User: The target is an SRPBCC domain-containing protein from Piscinibacter.

Target sequence: MKDDVPPPVQRQVRVALPPARAFELFTRQMGRWWPFRGHSCFDAEACDVLFDGRVGGEVTELARDGRRMTWGVLVEWQPPDGFAMRWHPGLDAAEATLLRVRFTAAADGGTEVAIHHSGWEARGAAAAEKRDQYDQGWPAALAVFAGYAAQADTRAGLQEPLQ

Starting minibinder: GFGIKVDKKEFKKVQKKLRKLAKKLIKTKDPKKRKKILRKMAKIHVKFAKKEGFDNEQDIMTLLAVMVVSDEDLKKVHPDLSLMVSELLNQ

Predicted complex (target, then binder):
Amino acid sequence: MKDDVPPPVQRQVRVALPPARAFELFTRQMGRWWPFRGHSCFDAEACDVLFDGRVGGEVTELARDGRRMTWGVLVEWQPPDGFAMRWHPGLDAAEATLLRVRFTAAADGGTEVAIHHSGWEARGAAAAEKRDQYDQGWPAALAVFAGYAAQADTRAGLQEPLQ
Amino acid sequence: GFGIKVDKKEFKKVQKKLRKLAKKLIKTKDPKKRKKILRKMAKIHVKFAKKEGFDNEQDIMTLLAVMVVSDEDLKKVHPDLSLMVSELLNQ
Repeated sequence: MKDDVPPPVQRQVRVALPPARAFELFTRQMGRWWPFRGHSCFDAEACDVLFDGRVGGEVTELARDGRRMTWGVLVEWQPPDGFAMRWHPGLDAAEATLLRVRFTAAADGGTEVAIHHSGWEARGAAAAEKRDQYDQGWPAALAVFAGYAAQADTRAGLQEPLQ
Repeated sequence: GFGIKVDKKEFKKVQKKLRKLAKKLIKTKDPKKRKKILRKMAKIHVKFAKKEGFDNEQDIMTLLAVMVVSDEDLKKVHPDLSLMVSELLNQ
């Protein structure tokens, strides 16, 4: 195949929190902000996302009734700088794309949170369609995160780190 | 795409109302006046979201994100609007 592989999705938002806080909110607290309606395996029944924060750890969606669905496996885990994972919610692991998220200190003391979502050839004939669906969806998901981060920035205290 | 289903006519109508208020907010420096505009915007959004069946804070924030990412004026005010929506939902 020459150049029929769809390009990566690249999207970003700026938040006022330092990188370590942005990383914590993005990962440990994903279940509190992720837009499950329309963007999850369990949709209205989804209630949490659990990061097993190590290379080889799973990222898992949890439903209220206890069902679990893997989103994929971490291939990079570098707090507070970023992570990467094989990404295949609701799909076979062989269909996994590559999601990379980076947390870069900004000059104003905040953080640029950037996603790079590639590997669309793994989706076969649906690669272009799936890539474009995520290109439309990531801006909204990142906007939800940015709103959540703004709320955390104005609260009196930080949420306790995961031990 | 984003898999949120809403009445498209009402969505655009609410977005237009919020855009007008966002333009006013962008030009407003007085913190007290800014808070009044934000509170009005938040009330409009929460009312629309609940009418469309979005009853919890996470879903209401999801709908807000969908509304703001397609509008340049709303993007500029989204962090402040998101905070005000949260305040309304928790009073």

Every structure and effect discussed here is computed rather than measured.

In the first round, binder loop residue Phe54, which rests against the target's Arg37, becomes glutamine. How does Phe54Gln change predicted binding?

Reply: It erodes predicted binding. Gln54 only grazes Arg37, probably because an amide offers the arginine less surface than an aromatic ring. The starting design remains the template, the best design so far.

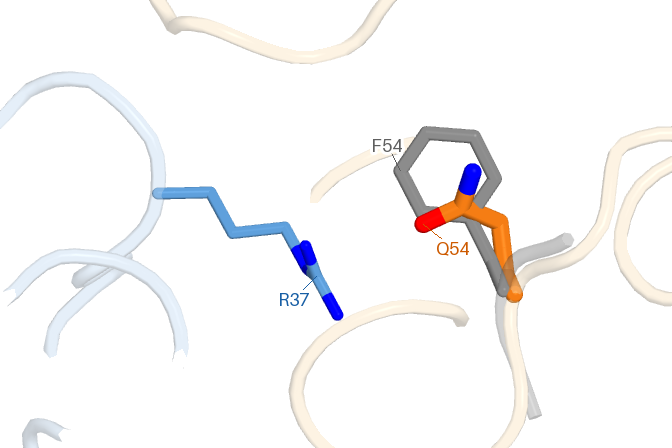
Phe54Gln beside target Arg37, with the old side chain gray, the new one orange and target residues blue. These views use one predicted model apiece and draw its polar contacts as dashes; the text counts only contacts that most of the models share.

User: Binder Glu57 in helix 3 brushes target Gln151, and His78 in helix 4 lies against target Ala143. Do Glu57Thr and His78Gln together improve, impair or maintain binding?

Reply: They likely impair it severely. The binder can no longer be placed reliably. Losing the ring against Ala143 may matter, as may threonine's poor fit to helices, but the effects cannot be separated. Neither mutation is kept.

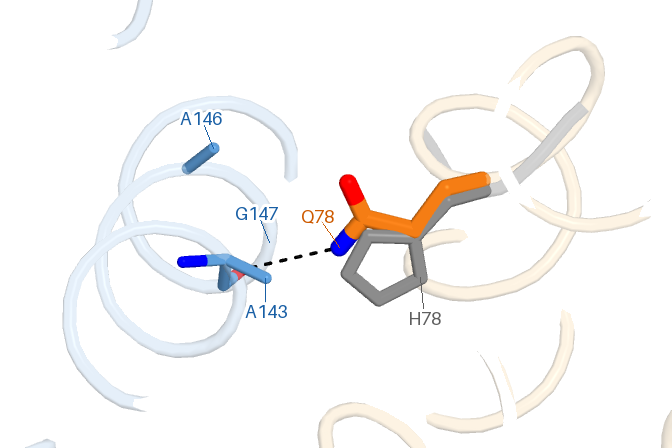
His78Gln with target Ala143, Ala146 and Gly147.

User: Thr62, in the binder's helix 3, sits against target Pro35. Should Thr62Ile be avoided?

Reply: Yes, predicted binding drops sharply, and no dependable binding arrangement emerges. The space beside Pro35 may be too tight for isoleucine, or the hydroxyl may be needed. Thr62 stays.

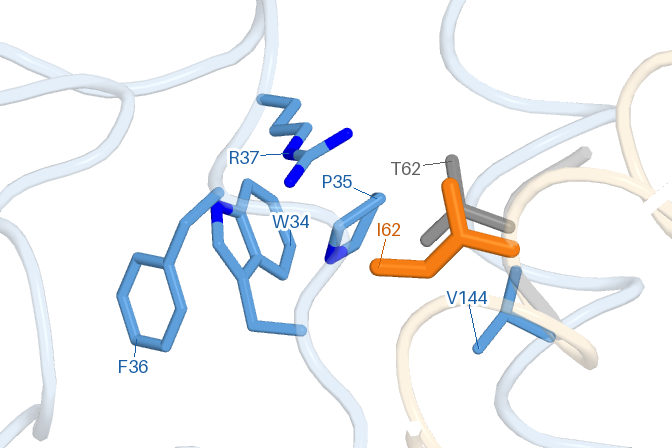
Thr62Ile with target Trp34, Pro35, Phe36, Arg37 and Val144.

User: Leu83, in the binder's helix 4, skims target Gln151 and Thr154. In what direction, if any, would Leu83Arg move binding?

Reply: Upward, by prediction. Arg83 lies against target Ala150 and hydrogen-bonds to its backbone. Its length and polar tip plausibly reach a partner that leucine cannot use. It joins the template.

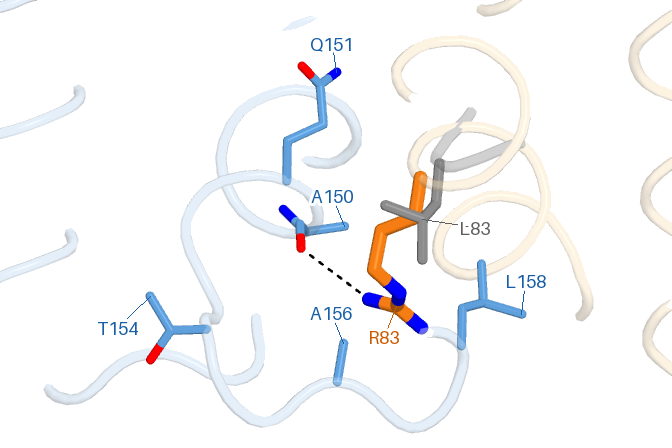
Leu83Arg with target Ala150, Gln151, Thr154, Ala156 and Leu158.

User: Lys35, in the binder's helix 2, has no lasting contact with the target. Will Lys35Val let the binder engage more strongly?

Reply: No, it is expected to bind about as strongly. Valine finds no lasting contact either, which probably explains the indifference. The template keeps lysine.

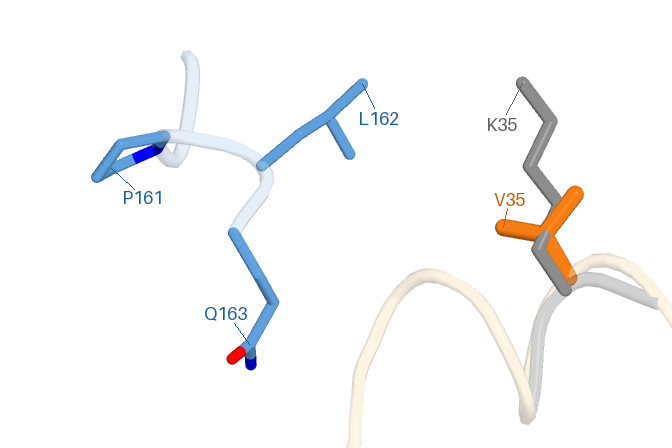
Lys35Val with target Pro161, Leu162 and Gln163.

User: Gly3, in the binder's opening loop, lightly contacts target Gly38 and His39. Tighter or looser binding after Gly3Lys?

Reply: Tighter, in the prediction. The backbone of Lys3 hydrogen-bonds to His39. Replacing flexible glycine may steady the loop, so the benefit need not come from charge. Lys3 is carried forward.

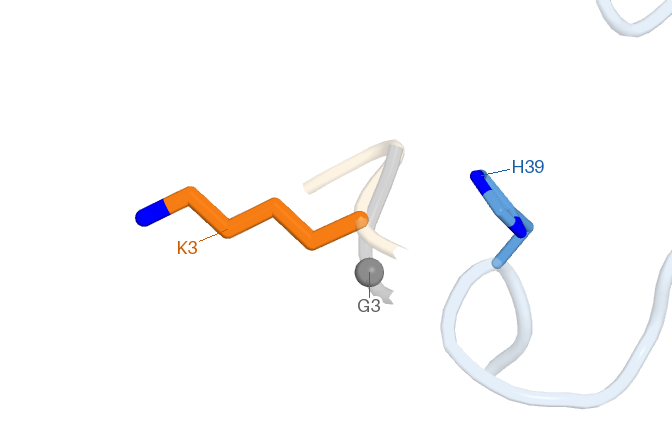
Gly3Lys beside target His39.

User: Binder Val69 in helix 3 meets target Pro139 and Ala140. Ser82 in helix 4 contacts target Gly147 and hydrogen-bonds to its backbone and to Gln151. How do Val69Phe and Ser82Ala change binding?

Reply: They erode predicted binding badly, leaving the binder's placement uncertain. Phenylalanine may crowd the target helix, while alanine gives up serine's side-chain hydrogen bonding. Either could be responsible, and both are dropped.

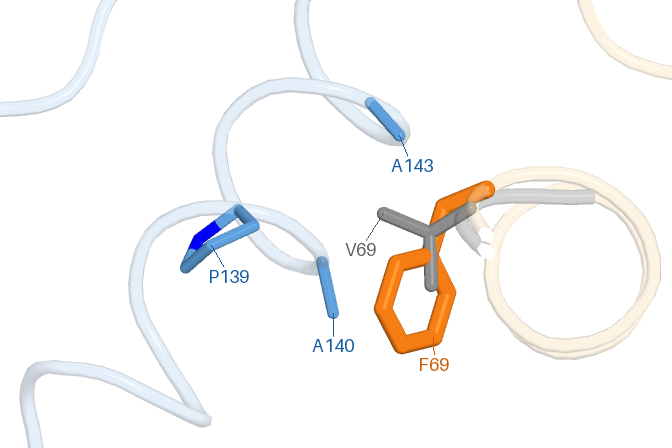
Val69Phe with target Pro139, Ala140 and Ala143.

User: Binder Asp59 in helix 3 forms a salt bridge with target Arg37, and Arg83 touches and hydrogen-bonds to target Ala150 and Thr154. Do Asp59Asn and Arg83Glu improve, impair or maintain binding?

Reply: They likely impair it greatly, and no credible complex is predicted. Asparagine lacks the charge for the salt bridge, and glutamate cannot donate a hydrogen bond to a backbone carbonyl. Both losses could contribute, so the template stands.

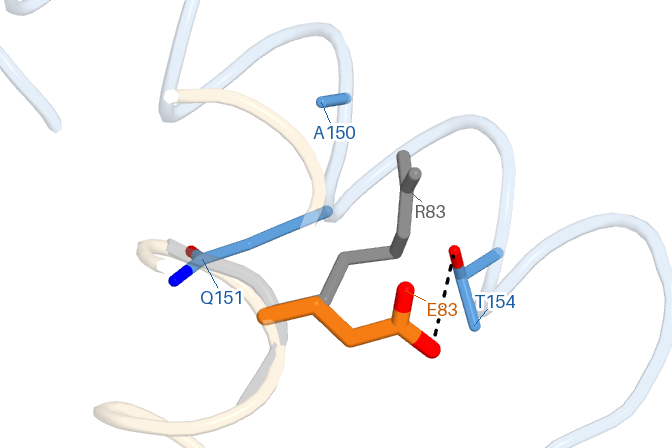
Arg83Glu with target Ala150, Gln151 and Thr154.

User: Binder Val66 in helix 3 just reaches target Ala140, and His78 lies against target Ala143. Should Val66Tyr with His78Tyr be avoided?

Reply: No, the pair boosts predicted binding. Tyr66 contacts Ala140 and His39, hydrogen-bonding to the histidine. Tyr78 covers Ala143 and Gly147 and hydrogen-bonds to the Ala143 backbone. Elsewhere, binder Phe2 gains backbone hydrogen bonds with target Gly38 and Gln133, while Ser82 loses its hold on Gly147 and Gln151.

Small target side chains probably leave room for the rings, with the hydroxyls adding polar anchors. Both tyrosines enter the template, though their separate contributions are unknown.

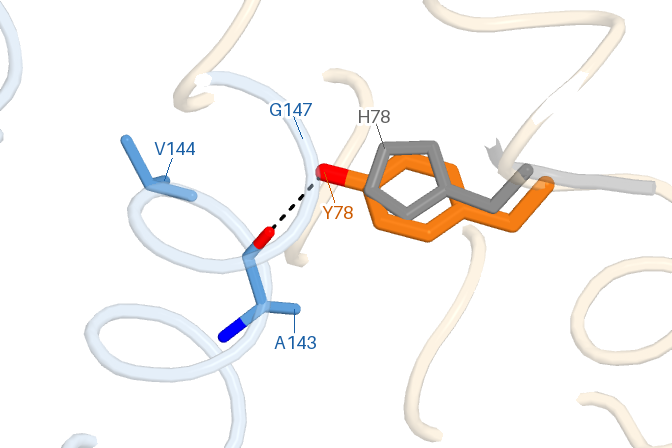
His78Tyr with target Ala143, Val144 and Gly147.

User: Ser86, in the binder's helix 4, hydrogen-bonds to target Gln151. Which way, if any, would Ser86Ala move binding?

Reply: Predicted binding stays put. Ala86 still touches Gln151, and binder Ser82 picks up a hydrogen bond to it, perhaps compensating. The template retains Ser86.

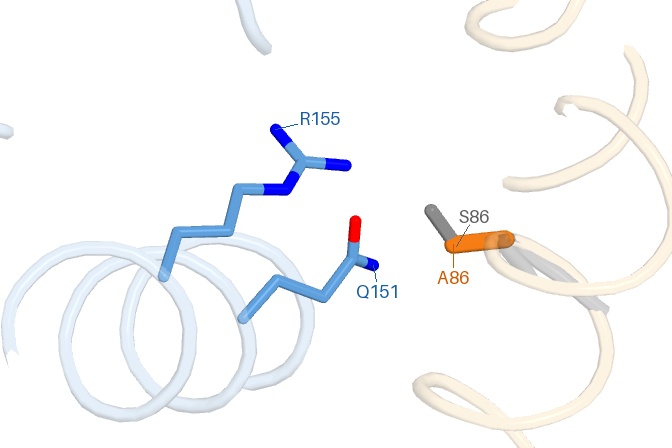
Ser86Ala with target Gln151 and Arg155.

User: Binder Asp59 pairs with target Arg37, and Thr62 sits against target Pro35. Will Asp59His and Thr62Lys let the binder engage more strongly?

Reply: No, far less strongly by prediction, with no trustworthy fit to the target. Histidine removes the negative charge, and lysine brings bulk and positive charge near Arg37. Crowding would fit the Thr62Ile result too, but neither mutation is isolated here. Both are discarded.

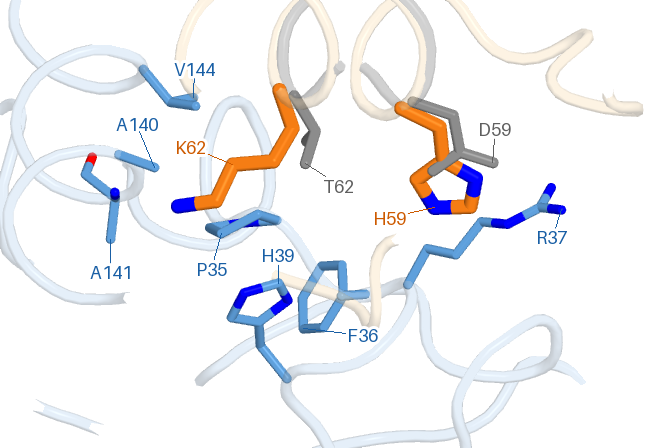
Thr62Lys and Asp59His, laid onto the earlier design's pose, with target Pro35, Phe36, Arg37 and His39 among the residues drawn.

User: Binder Gln58 in helix 3 hydrogen-bonds to the backbone of target Gly31 and Trp34 and touches Trp33 and Phe36. Ser82 now only skims target Gly147 and Gln151. Tighter or looser after Gln58Arg and Ser82Phe?

Reply: Much tighter, as modelled. Arg58 keeps those backbone bonds, adds one to target Arg32, and lies along Arg32 and Phe36. Phe82 settles against Gly147 and Gln151. Binder Lys3 also gains contact with target Gln133, while Ala65 leaves Ala143 and Tyr78 leaves Gly147.

Arginine's branched tip suits a cluster of backbone carbonyls, and glycine leaves an open patch for a ring. The gain may come from either or both, and the pair joins the template.

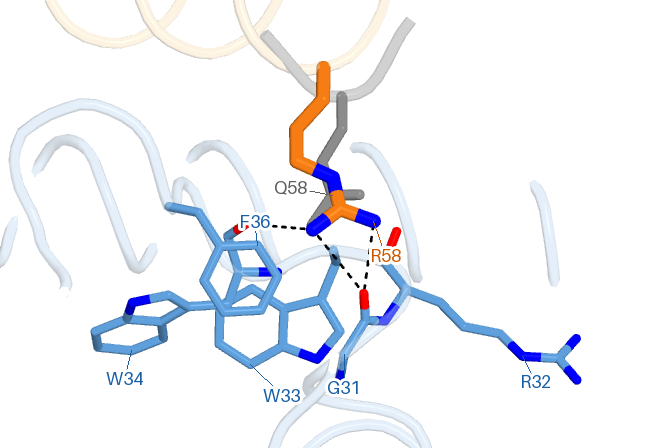
Gln58Arg with target Gly31, Arg32, Trp33, Trp34 and Phe36.

User: Binder loop residue Phe2 nestles among target Trp34, His39, Gln133, Tyr134, Gly137 and Trp138, with backbone hydrogen bonds to Gly38 and Gln133. Tyr78 touches and hydrogen-bonds to target Ala143. How do Phe2Tyr and Tyr78Met change binding?

Reply: They erode predicted binding heavily. Tyr2 makes no lasting target contact, and neighboring Lys3 loses its backbone bond to Gly38. Met78 still touches Ala143, but without the hydrogen bond. The largely aromatic pocket may have no room for a hydroxyl, though Met78 could share the blame. Neither is kept.

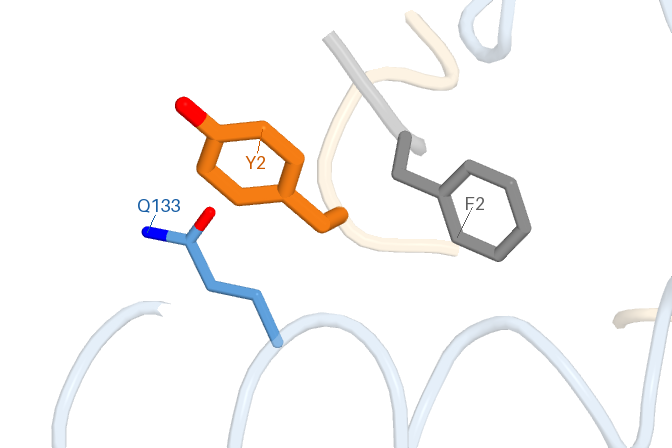
Phe2Tyr near target Gln133, with the old binder laid onto the new pose.

User: Asp80, in the binder's helix 4, makes no persistent target contact. Does Asp80Glu improve, impair or maintain binding?

Reply: It likely maintains it. Glu80 also stays clear of the target and carries the same charge, so little would be expected to change. Asp80 remains.

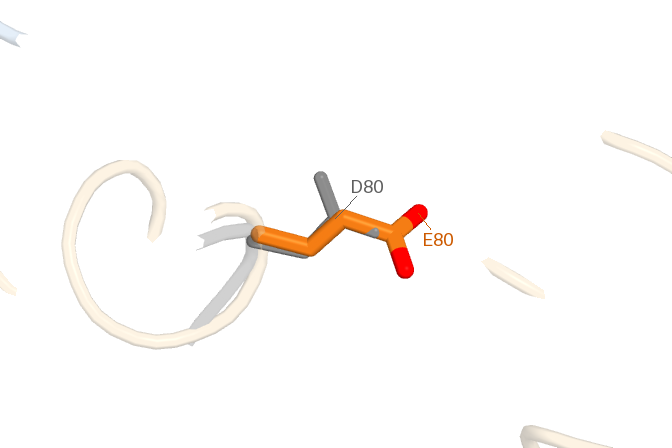
Asp80Glu, with no target residue close enough to be drawn.

User: Binder loop residue Ile4 grazes target His39, and Ser86 hydrogen-bonds to target Gln151. Should Ile4Lys with Ser86Ala be avoided?

Reply: Yes, predicted binding drops. Lys4 has no stable target contact, and Ala86 only brushes Gln151. The binder shifts, and Phe2 loses its contact with target Trp34 and its backbone bonds to Gly38 and Gln133. Ser86Ala alone was neutral on an earlier template, so Ile4Lys is the likelier cause, perhaps by unsettling the loop. The template is unchanged.

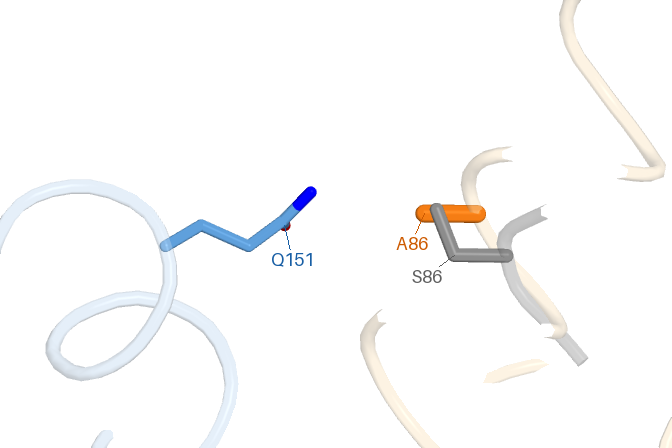
Ser86Ala beside target Gln151.

User: Which design comes out best, and what does this target want from a binder?

Reply: The best carries Gly3Lys, Gln58Arg, Val66Tyr, His78Tyr, Ser82Phe and Leu83Arg. It is predicted to bind far better than the starting design, with a confidently modelled interface.

Final sequence: GFKIKVDKKEFKKVQKKLRKLAKKLIKTKDPKKRKKILRKMAKIHVKFAKKEGFDNERDIMTLLAYMVVSDEDLKKVYPDLFRMVSELLNQ

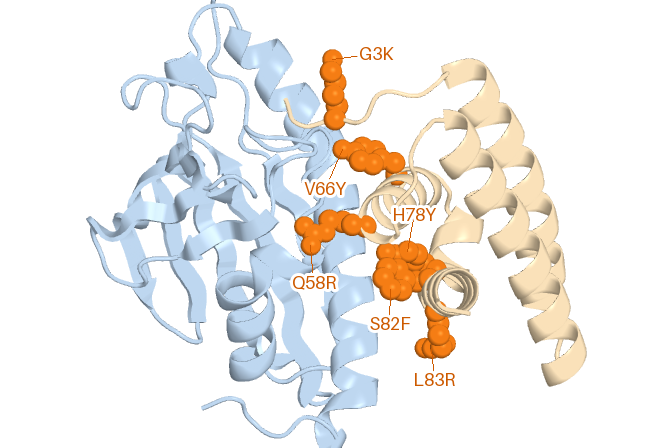
The final complex, with the target pale blue, the binder pale orange and side chains that differ from the start as orange spheres.

The predictions favor a binder that grips both the target's Trp34 to His39 loop and its helical surface from Gln133 to Gln151. On the loop side, they favor phenylalanine at binder position 2 for the aromatic pocket, with Lys3 bonding through its backbone and Ile4 retained. Target Arg37 suits a ring at 54 and a negative charge at 59. Arginine at 58 donates hydrogen bonds to the target backbone, and compact threonine at 62 fits against Pro35.

Along the helix, they favor Tyr66, Tyr78 and Phe82 over the target's alanines and glycines, with the smaller valine at 69, although all this evidence comes from paired mutations. Arginine at 83 helps when introduced, but is not among the final design's steady contacts. Positions 35, 80 and 86 tolerate the single substitutions tried.

The predictions argue most directly against glutamine at 54 and isoleucine at 62. Paired mutations also suggest avoiding a hydroxyl on the ring at 2, lysine at 4, added bulk at 69, and the loss of either the charge at 59 or the ring at 78.